The target is transcription factor E from Thermoproteota.

Target sequence: MEQLYTFIERLYGPETREVLRILYESGQELTEEQMAEKTGLKFNVIRRALNKLMESGFVIYRKQRDPDTGRLIFYWRVNFENLRPALVARKKAVIEKLRLRLEYERDNIFYTCPTDGLRFTFDEAMEYGMICPRCGSPLEPDERQEQIVSILEEVIQKLEEEIAKEERRG

Starting nanobody, numbered sequentially rather than by an antibody scheme: QVQLVQSGGGLVQAGGSLRLSCAASVRIDDLYEMGWYRQAPGKQRELVADIYAYDGPYYADSGKGRFTISRDNAKNTVYLQMNRLKPEDTAVYYCHAESFDDDDNDAWGQGTQVTVSS

Predicted structure:
């Protein structure tokens, strides 16, 4: 569970990790109201967290119509049968996005505006006459590209190793 | 506090159609529930249709197949399209919303008369 909590926090933030944690540690279904009481989080924060967790396959709900009020009540729980497959699937999706970003970084040369921090490809910078189109400052070569590529490669490799470990546990 | 302003309604012949509108004072993405209820003379207010942040829409049997609830997020408005109207659909229609916040989380529109003549 610690590996899952760490991944969820990095991907979706600490509030989403907290919602997953309280659902897991409760050992029972919880309503949004109960989660708000246990975490101190506002309902809209909990709703966003649940949407992300549900779309990723980590949580599920059942519903029941209250016969007295006519309203639906949603009861949330951890999707235990799908935790490992969902974790692997999310890591693979993250790798795919990182590889697209890595390709973009490798295929371009970049320039930045020192005044406002805007970043341009070489072709864009040439189109603007090497002048920032927002503020008019001269554009400078982006000296962080090698570092960005190295970080992307390192994160991809780490995720691939994590997936390989999860699939061997299988 | 969520405020709901209704429009639409009126008199229509049986078999006709009406579209009710309900504009919210907040983004409807921030609402847990929006729905339509109706109350005929001498009867209790009853659910017609609702939609939830996570799931829906849902329809009461009385209007199922004839009524459609929908949302326009850009206008913060919820609609009830009512087709093939019957005299039994005559009632005051109320829009309802529930927010996620605990304080004053329940709001009703002012009500709109729908009258279906035979």
């Amino acid at each position: 569970m610690e590996q899952l909590y760490t991944f969820i926090e990095r991907l979706y933030g600490p509030e989403t990790r907290e919602v997953l944690r309280i659902l897991y540690e409760s050992g029972q279904e919880l309503t949004e109201e109960q989660m708000a009481e246990k975490t101190g989080l506002k309902f809209n924060v909990i709703r966003r967290a649940l949407n992300k967790l549900m779309e990723s396959g980590f949580v599920i709900y059942r519903k029941q119509r209250d016969p007295d009020t006519g309203r639906l009540i949603f009861y949330w729980r951890v999707n235990f049968e799908n935790l490992r497959p969902a974790l692997v699937a999310r890591k693979k999706a993250v790798i795919e996005k990182l590889r697209l970003r890595l390709e973009y970084e490798r295929d371009n040369i970049f320039y930045t505006c020192p005044t406002d921090g805007l970043r341009f490809t070489f072709d864009e910078a040439m189109e603007y006459g090497m002048i920032c189109p927002r503020c008019g400052s001269p554009l400078e070569p982006d000296e962080r590209q090698e570092q960005i590529v190295s970080i992307l490669e390192e994160v991809i490799q780490k995720l691939e190793e994590e997936i390989a470990k999860e699939e061997r546990r299988g | 506090q969520v405020q709901l302003v209704q429009s639409g309604g009126g008199l229509v012949q049986a078999g006709g159609s009406l579209r009710l509108s309900c504009a919210a004072s907040v983004r409807i993405d921030d609402l847990y529930e929006m729905g339509w209820y109706r109350q005929a003379p001498g009867k209790q207010r009853e659910l017609v249709a609702d939609i939830y942040a996570y799931d829906g829409p849902y329809y009461a049997d009385s209007g199922k197949g004839r009524f459609t609830i929908s949302r326009d997020n850009a206008k913060n408005t919820v609609y009830l399209q009512m087709n093939r109207l019957k005299p039994e659909d005559t009632a005051v229609y109320y829009c309802h919303a529930e927010s996620f916040d605990d304080d004053d989380n329940d709001a009703w529109g002012q009500g709109t008369q729908v009258t279906v003549s035979s």

All structures and binding changes here are computed predictions, not measurements.

## Mutant 1

The binder's Tyr52, in CDR2, packs against target Leu72 and Phe74 and hydrogen-bonds to the Leu72 backbone. Its Tyr32 and Asp106 only graze the target, and Asp30 has no steady contact. Do p.Asp30Asn, p.Tyr32Val, p.Tyr52Leu and p.Asp106Phe together weaken the interaction?

Prediction: Yes, greatly. No reliable binding arrangement emerges. Tyr52 has the most to lose, but four simultaneous mutations cannot establish a cause.

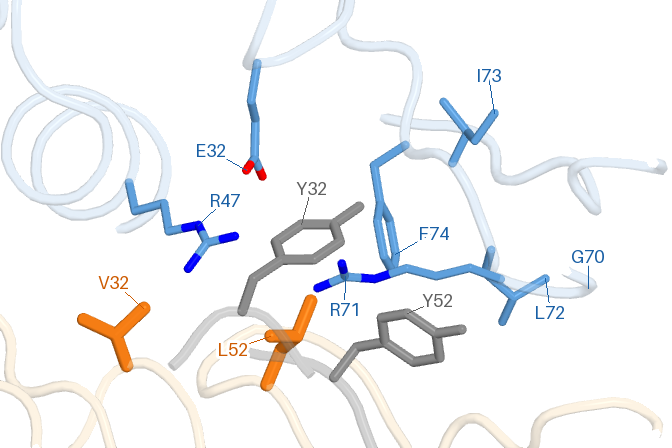
p.Tyr52Leu and p.Tyr32Val with target Glu32, Leu72 and Phe74; old side chains are gray, new ones orange and target residues blue. Here and below, any dashes link polar atoms that lie close in one sampled model; the description keeps to bonds found in a majority of the models.

## Mutant 2

Binder Asp50 forms a salt bridge with target Arg65, Tyr58 contacts target Lys63 and Leu72, and Phe100 rests on target Arg47. Is a variant with p.Tyr32Phe, p.Asp50Thr, p.Tyr58Trp and p.Phe100Tyr a weaker or stronger partner?

Prediction: Weaker, it appears. Its placement is uncertain. Threonine cannot supply the charge for a salt bridge, though any of the four mutations may contribute.

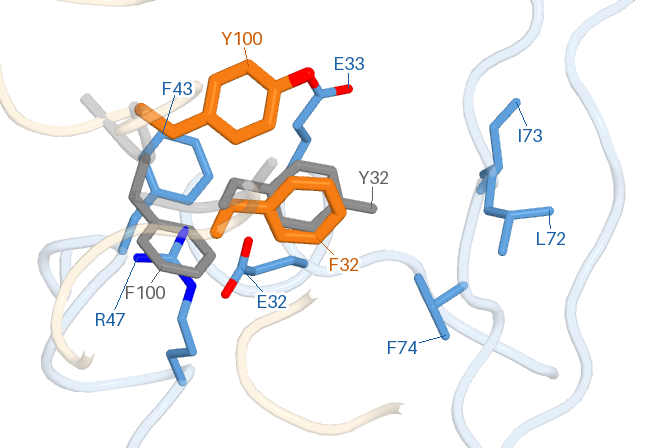
p.Tyr32Phe and p.Phe100Tyr with target Glu32, Phe43 and Arg47.

## Mutant 3

In CDR2, binder Tyr54 lies against target Asn51, Phe74 and Trp76, while Asp55 hydrogen-bonds to target Tyr61 and pairs with Lys63. Say we engineer in p.Tyr32Asn, p.Tyr54Val, p.Asp55Ala and p.Phe100Ile. Gain, loss, or no real change?

Prediction: A large loss. The binder finds no convincing position. Removing three rings and a charge plausibly strips away too much contact.

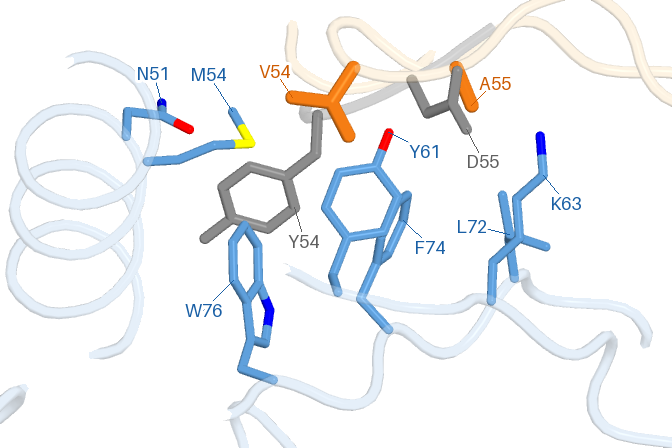
p.Tyr54Val and p.Asp55Ala with target Tyr61, Lys63, Phe74 and Trp76.

## Mutant 4

Return to binder Tyr52, beside target Leu72 and Phe74. Would you rate p.Tyr52Phe alone as positive, negative or null for affinity?

Prediction: Strongly negative, most likely. The complex can no longer be modelled with confidence. Only a hydroxyl is missing, which suggests that the hydrogen bond to the target's Leu72 backbone is crucial.

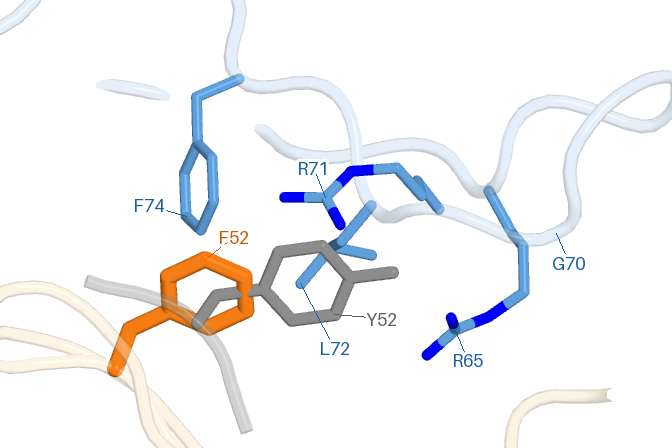
p.Tyr52Phe with target Arg71, Leu72 and Phe74.

## Mutant 5

Binder Asp29, in CDR1, has no lasting contact, whereas Tyr54 meets the rings of target Phe74 and Trp76. Is the p.Asp29Glu, p.Tyr54Asp variant a stronger binder?

Prediction: No, much weaker. It has no dependable placement. A small, charged side chain probably suits that aromatic patch poorly, although its effect is not isolated.

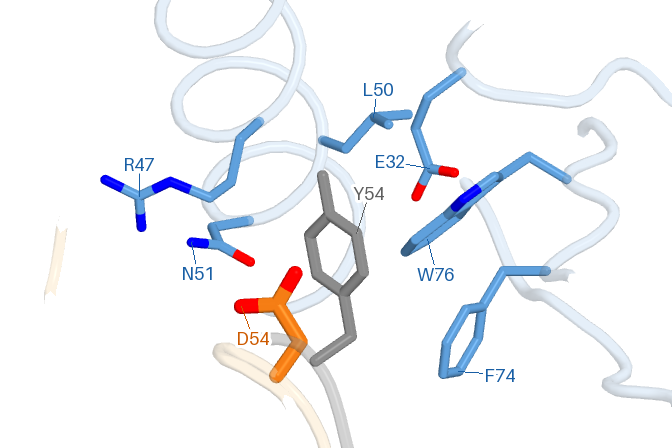
p.Tyr54Asp with target Asn51, Phe74 and Trp76.

## Mutant 6

Binder Ala53, Asp102 and Asn105 make no steady contacts, while Asp55 holds target Tyr61 and Lys63. With p.Ala53Glu, p.Asp55Ala, p.Asp102Ser and p.Asn105Asp, is affinity likely to rise or fall?

Prediction: Likely to fall. The binding geometry is unresolved. Suspicion rests on p.Asp55Ala, the only one that removes established contacts.

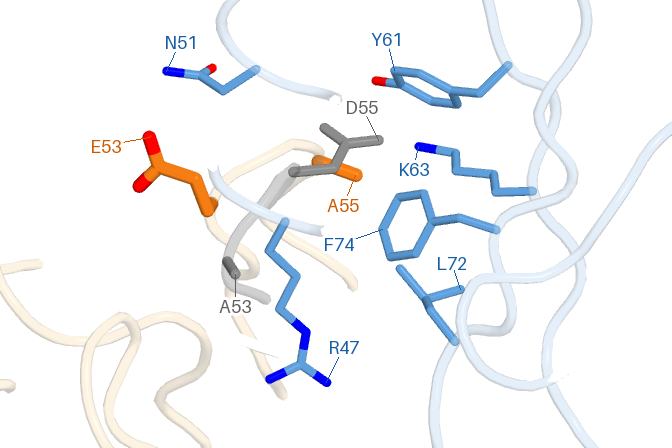
p.Asp55Ala and p.Ala53Glu with target Asn51, Tyr61 and Lys63.

## Mutant 7

Binder Tyr52 both packs against target Leu72 and bonds to its backbone. Does p.Tyr52Trp, with its larger ring system, weaken the interaction?

Prediction: Yes, it does. No clear docking emerges. Tryptophan can donate a hydrogen bond, but presumably not from where tyrosine holds its hydroxyl.

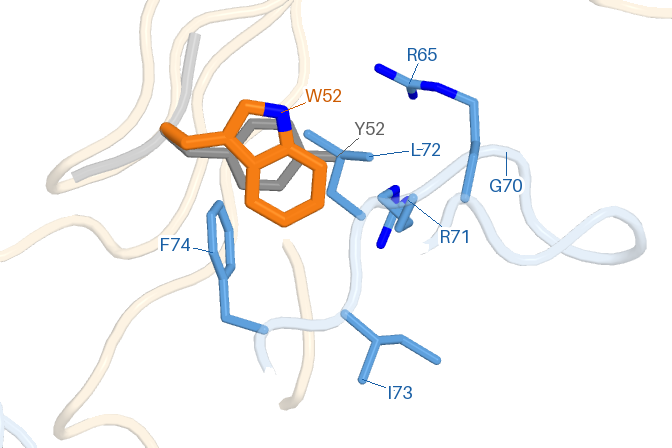
p.Tyr52Trp with target Arg71, Leu72 and Phe74.

## Mutant 8

Binder Tyr52's neighbors, target Leu72 and Phe74, are both hydrophobic. Does p.Tyr52Leu by itself make a weaker or stronger partner?

Prediction: Far weaker, it appears. Again the binder cannot be placed reliably. Hydrophobicity alone seems insufficient, and this mutation could by itself account for mutant 1.

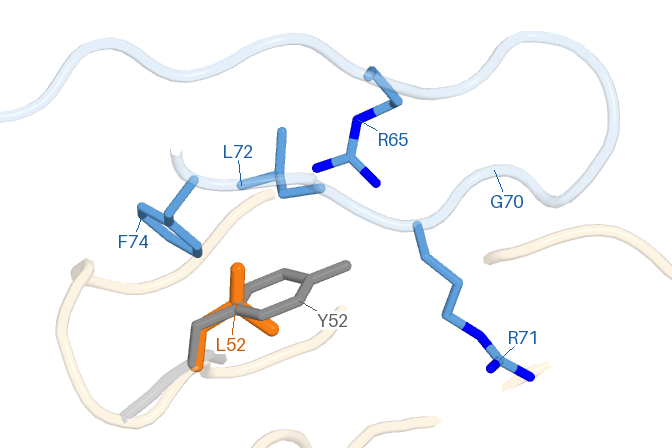
p.Tyr52Leu with target Leu72 and Phe74.

## Mutant 9

Say we introduce p.Asp55Lys, reversing the binder's charge beside target Lys63 and Tyr61. Gain, loss, or no real change?

Prediction: A heavy loss. No credible complex forms. The salt bridge would give way to like charges facing each other, and the alanine variants are also consistent with a need for the carboxylate.

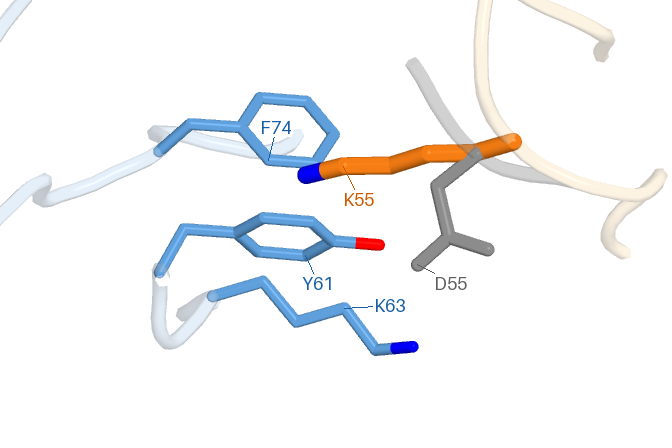
p.Asp55Lys with target Tyr61, Lys63 and Phe74.

## Mutant 10

Binder Asp102 sits in an acidic stretch of CDR3, without a steady target contact. Is p.Asp102Gly positive, negative or null for affinity?

Prediction: Positive, most likely, and this becomes the current lead. Gly102 merely brushes target Phe43, too little to explain the gain. Glycine's flexibility may let the loop settle better.

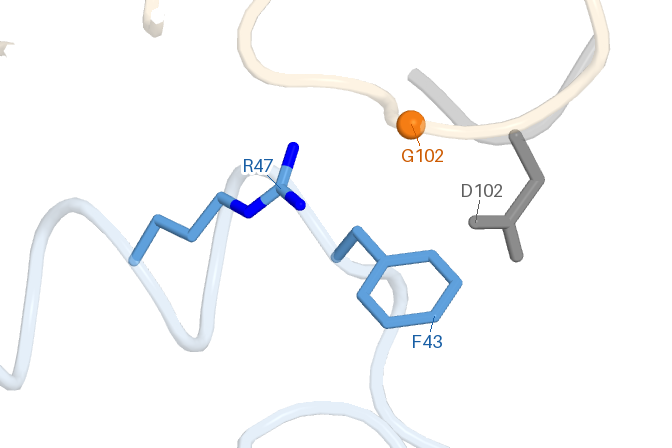
p.Asp102Gly with target Phe43 and Arg47.

## Mutant 11

In the current lead, binder Tyr32 hydrogen-bonds to target Glu32 and leans on Arg47, while binder Asp29 remains unengaged. Does adding p.Asp29Glu and p.Tyr32Ile give a stronger binder?

Prediction: No, a much weaker one. Glu29 finds no partner, and Ile32 still meets target Arg47 but loses the hydrogen bond. Binder Tyr54 also loses its bond to the Arg47 backbone, and Phe100 leaves target Arg48. Tyr32 may help steady its neighbors, though two residues change here.

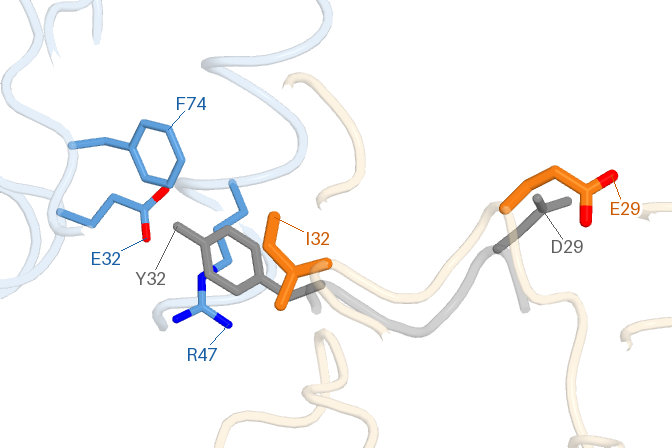
p.Tyr32Ile and p.Asp29Glu with target Glu32, Arg47 and Phe74.

## Mutant 12

Binder Tyr54 now touches target Glu32, Arg47, Asn51, Met54, Phe74 and Trp76, and Asp55 still holds target Tyr61 and Lys63. Are p.Tyr54Trp and p.Asp55Phe likely to gain or lose affinity?

Prediction: Likely to lose a great deal. The docking becomes unreliable. Every earlier variant lacking Asp55 also falls back, so this result says little about tryptophan.

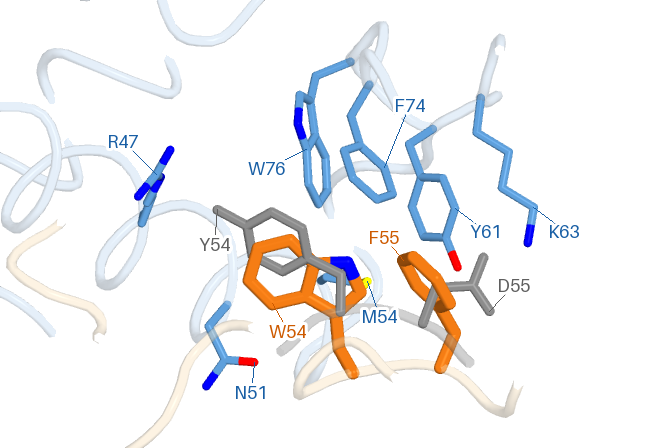
p.Tyr54Trp and p.Asp55Phe with target Tyr61, Lys63, Phe74 and Trp76.

## Mutant 13

In CDR3, binder His96 hydrogen-bonds to target Arg71, and Phe100 lies along target Arg47 and Arg48. Do p.His96Phe and p.Phe100Tyr weaken the interaction?

Prediction: No, it tightens, and both mutations join the current lead. Phe96 has no steady contact, Tyr100 rests on target Phe43, and binder Asp30 reaches target Asn44 and Arg47. Yet the salt bridge from binder Asp50 and hydrogen bonds from Tyr32 and Tyr54 disappear, and binder Arg27 nears the like-charged target Arg48. This mixed exchange does not readily explain the gain.

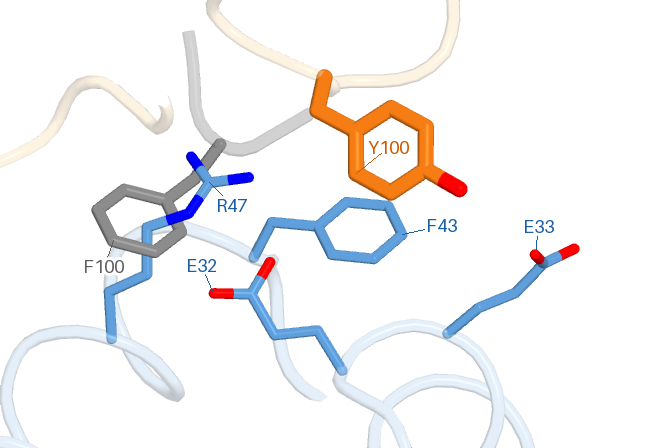
p.Phe100Tyr with target Phe43 and Arg47.

## Mutant 14

Binder Ser99 hydrogen-bonds through its backbone to target Arg47. Does p.Ser99Glu make a weaker or stronger partner?

Prediction: Weaker, it appears. Glu99 hardly reaches Arg47, and the binder shifts. Its Tyr32 and Asp50 recover their bonds and Tyr37 gains one, but Asp30 loses its contacts. A nearby opposite charge seems not to help without suitable geometry.

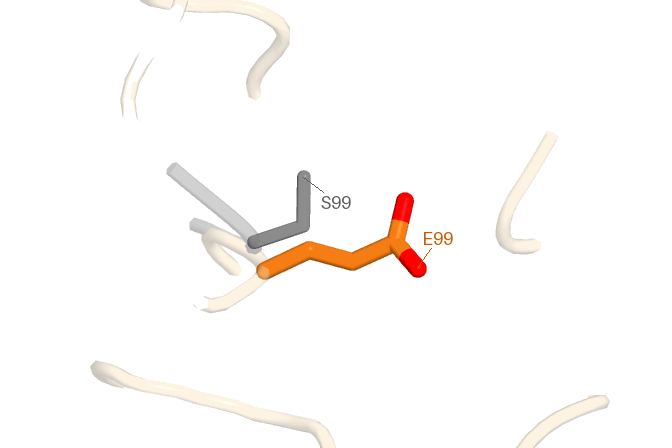
p.Ser99Glu, with no target residue near enough to be drawn.

## Mutant 15

Binder Tyr54 lies between the target's helical and strand residues, and Tyr58 contacts target Lys63 and Leu72. Binder Phe96 is unengaged, and Asp106 pairs with target Arg71. Say we engineer in p.Tyr54Trp, p.Tyr58Asn, p.Phe96His and p.Asp106Gln. Gain, loss, or no real change?

Prediction: Gain, and all four are kept. Trp54 gives up a hydrogen bond to target Glu32 but extends its packing to Met54 and Tyr61. Asn58 keeps the bond to target Lys63, while His96 packs against target Arg71 and Gln106 hydrogen-bonds to it. Binder Tyr32 and Asp50 regain their partners as Asp30 lets go. The larger ring plausibly fills its site better, but no single mutation can take the credit.

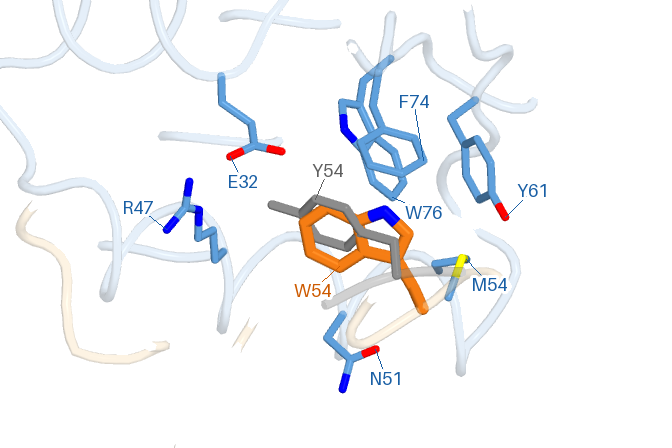
p.Tyr54Trp with target Met54, Tyr61, Phe74 and Trp76.

## What the predictions favor

Mutant 15 is the best design, with a confidently modelled interface and far better predicted binding than the start. It carries p.Tyr54Trp, p.Tyr58Asn, p.Phe100Tyr, p.Asp102Gly and p.Asp106Gln, with His96 restored.

Final sequence: QVQLVQSGGGLVQAGGSLRLSCAASVRIDDLYEMGWYRQAPGKQRELVADIYAWDGPNYADSGKGRFTISRDNAKNTVYLQMNRLKPEDTAVYYCHAESYDGDDNQAWGQGTQVTVSS

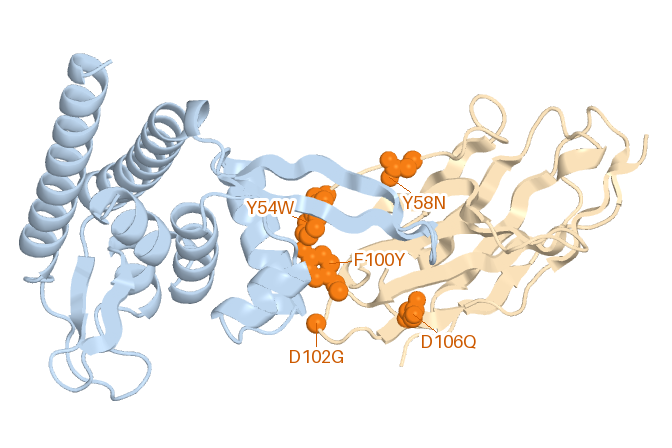
The final complex, with the target pale blue, the binder pale orange and side chains that differ from the start as orange spheres.

The predictions favor an interface built on the binder's CDR2. Position 52 needs tyrosine to bond to the target's Leu72 backbone, and position 55 needs aspartate for target Tyr61 and Lys63. Position 54 appears to want a large aromatic against target Phe74, Trp76 and the adjoining helix.

Around this core, acidic and polar groups suit the target's basic residues: binder Asp50 meets Arg65, Asn58 meets Lys63, Glu98 meets Arg47 and Arg71, and Gln106 meets Arg71. Binder Tyr32 and Tyr100 pack against target Arg47, and glycine is preferred to aspartate at binder position 102.

In the binder, the predictions argue against replacing Tyr52, even with another aromatic, removing or reversing the charge at 55, or putting glutamate at 99. Less certainly, they also discourage smaller side chains at 32 and 54.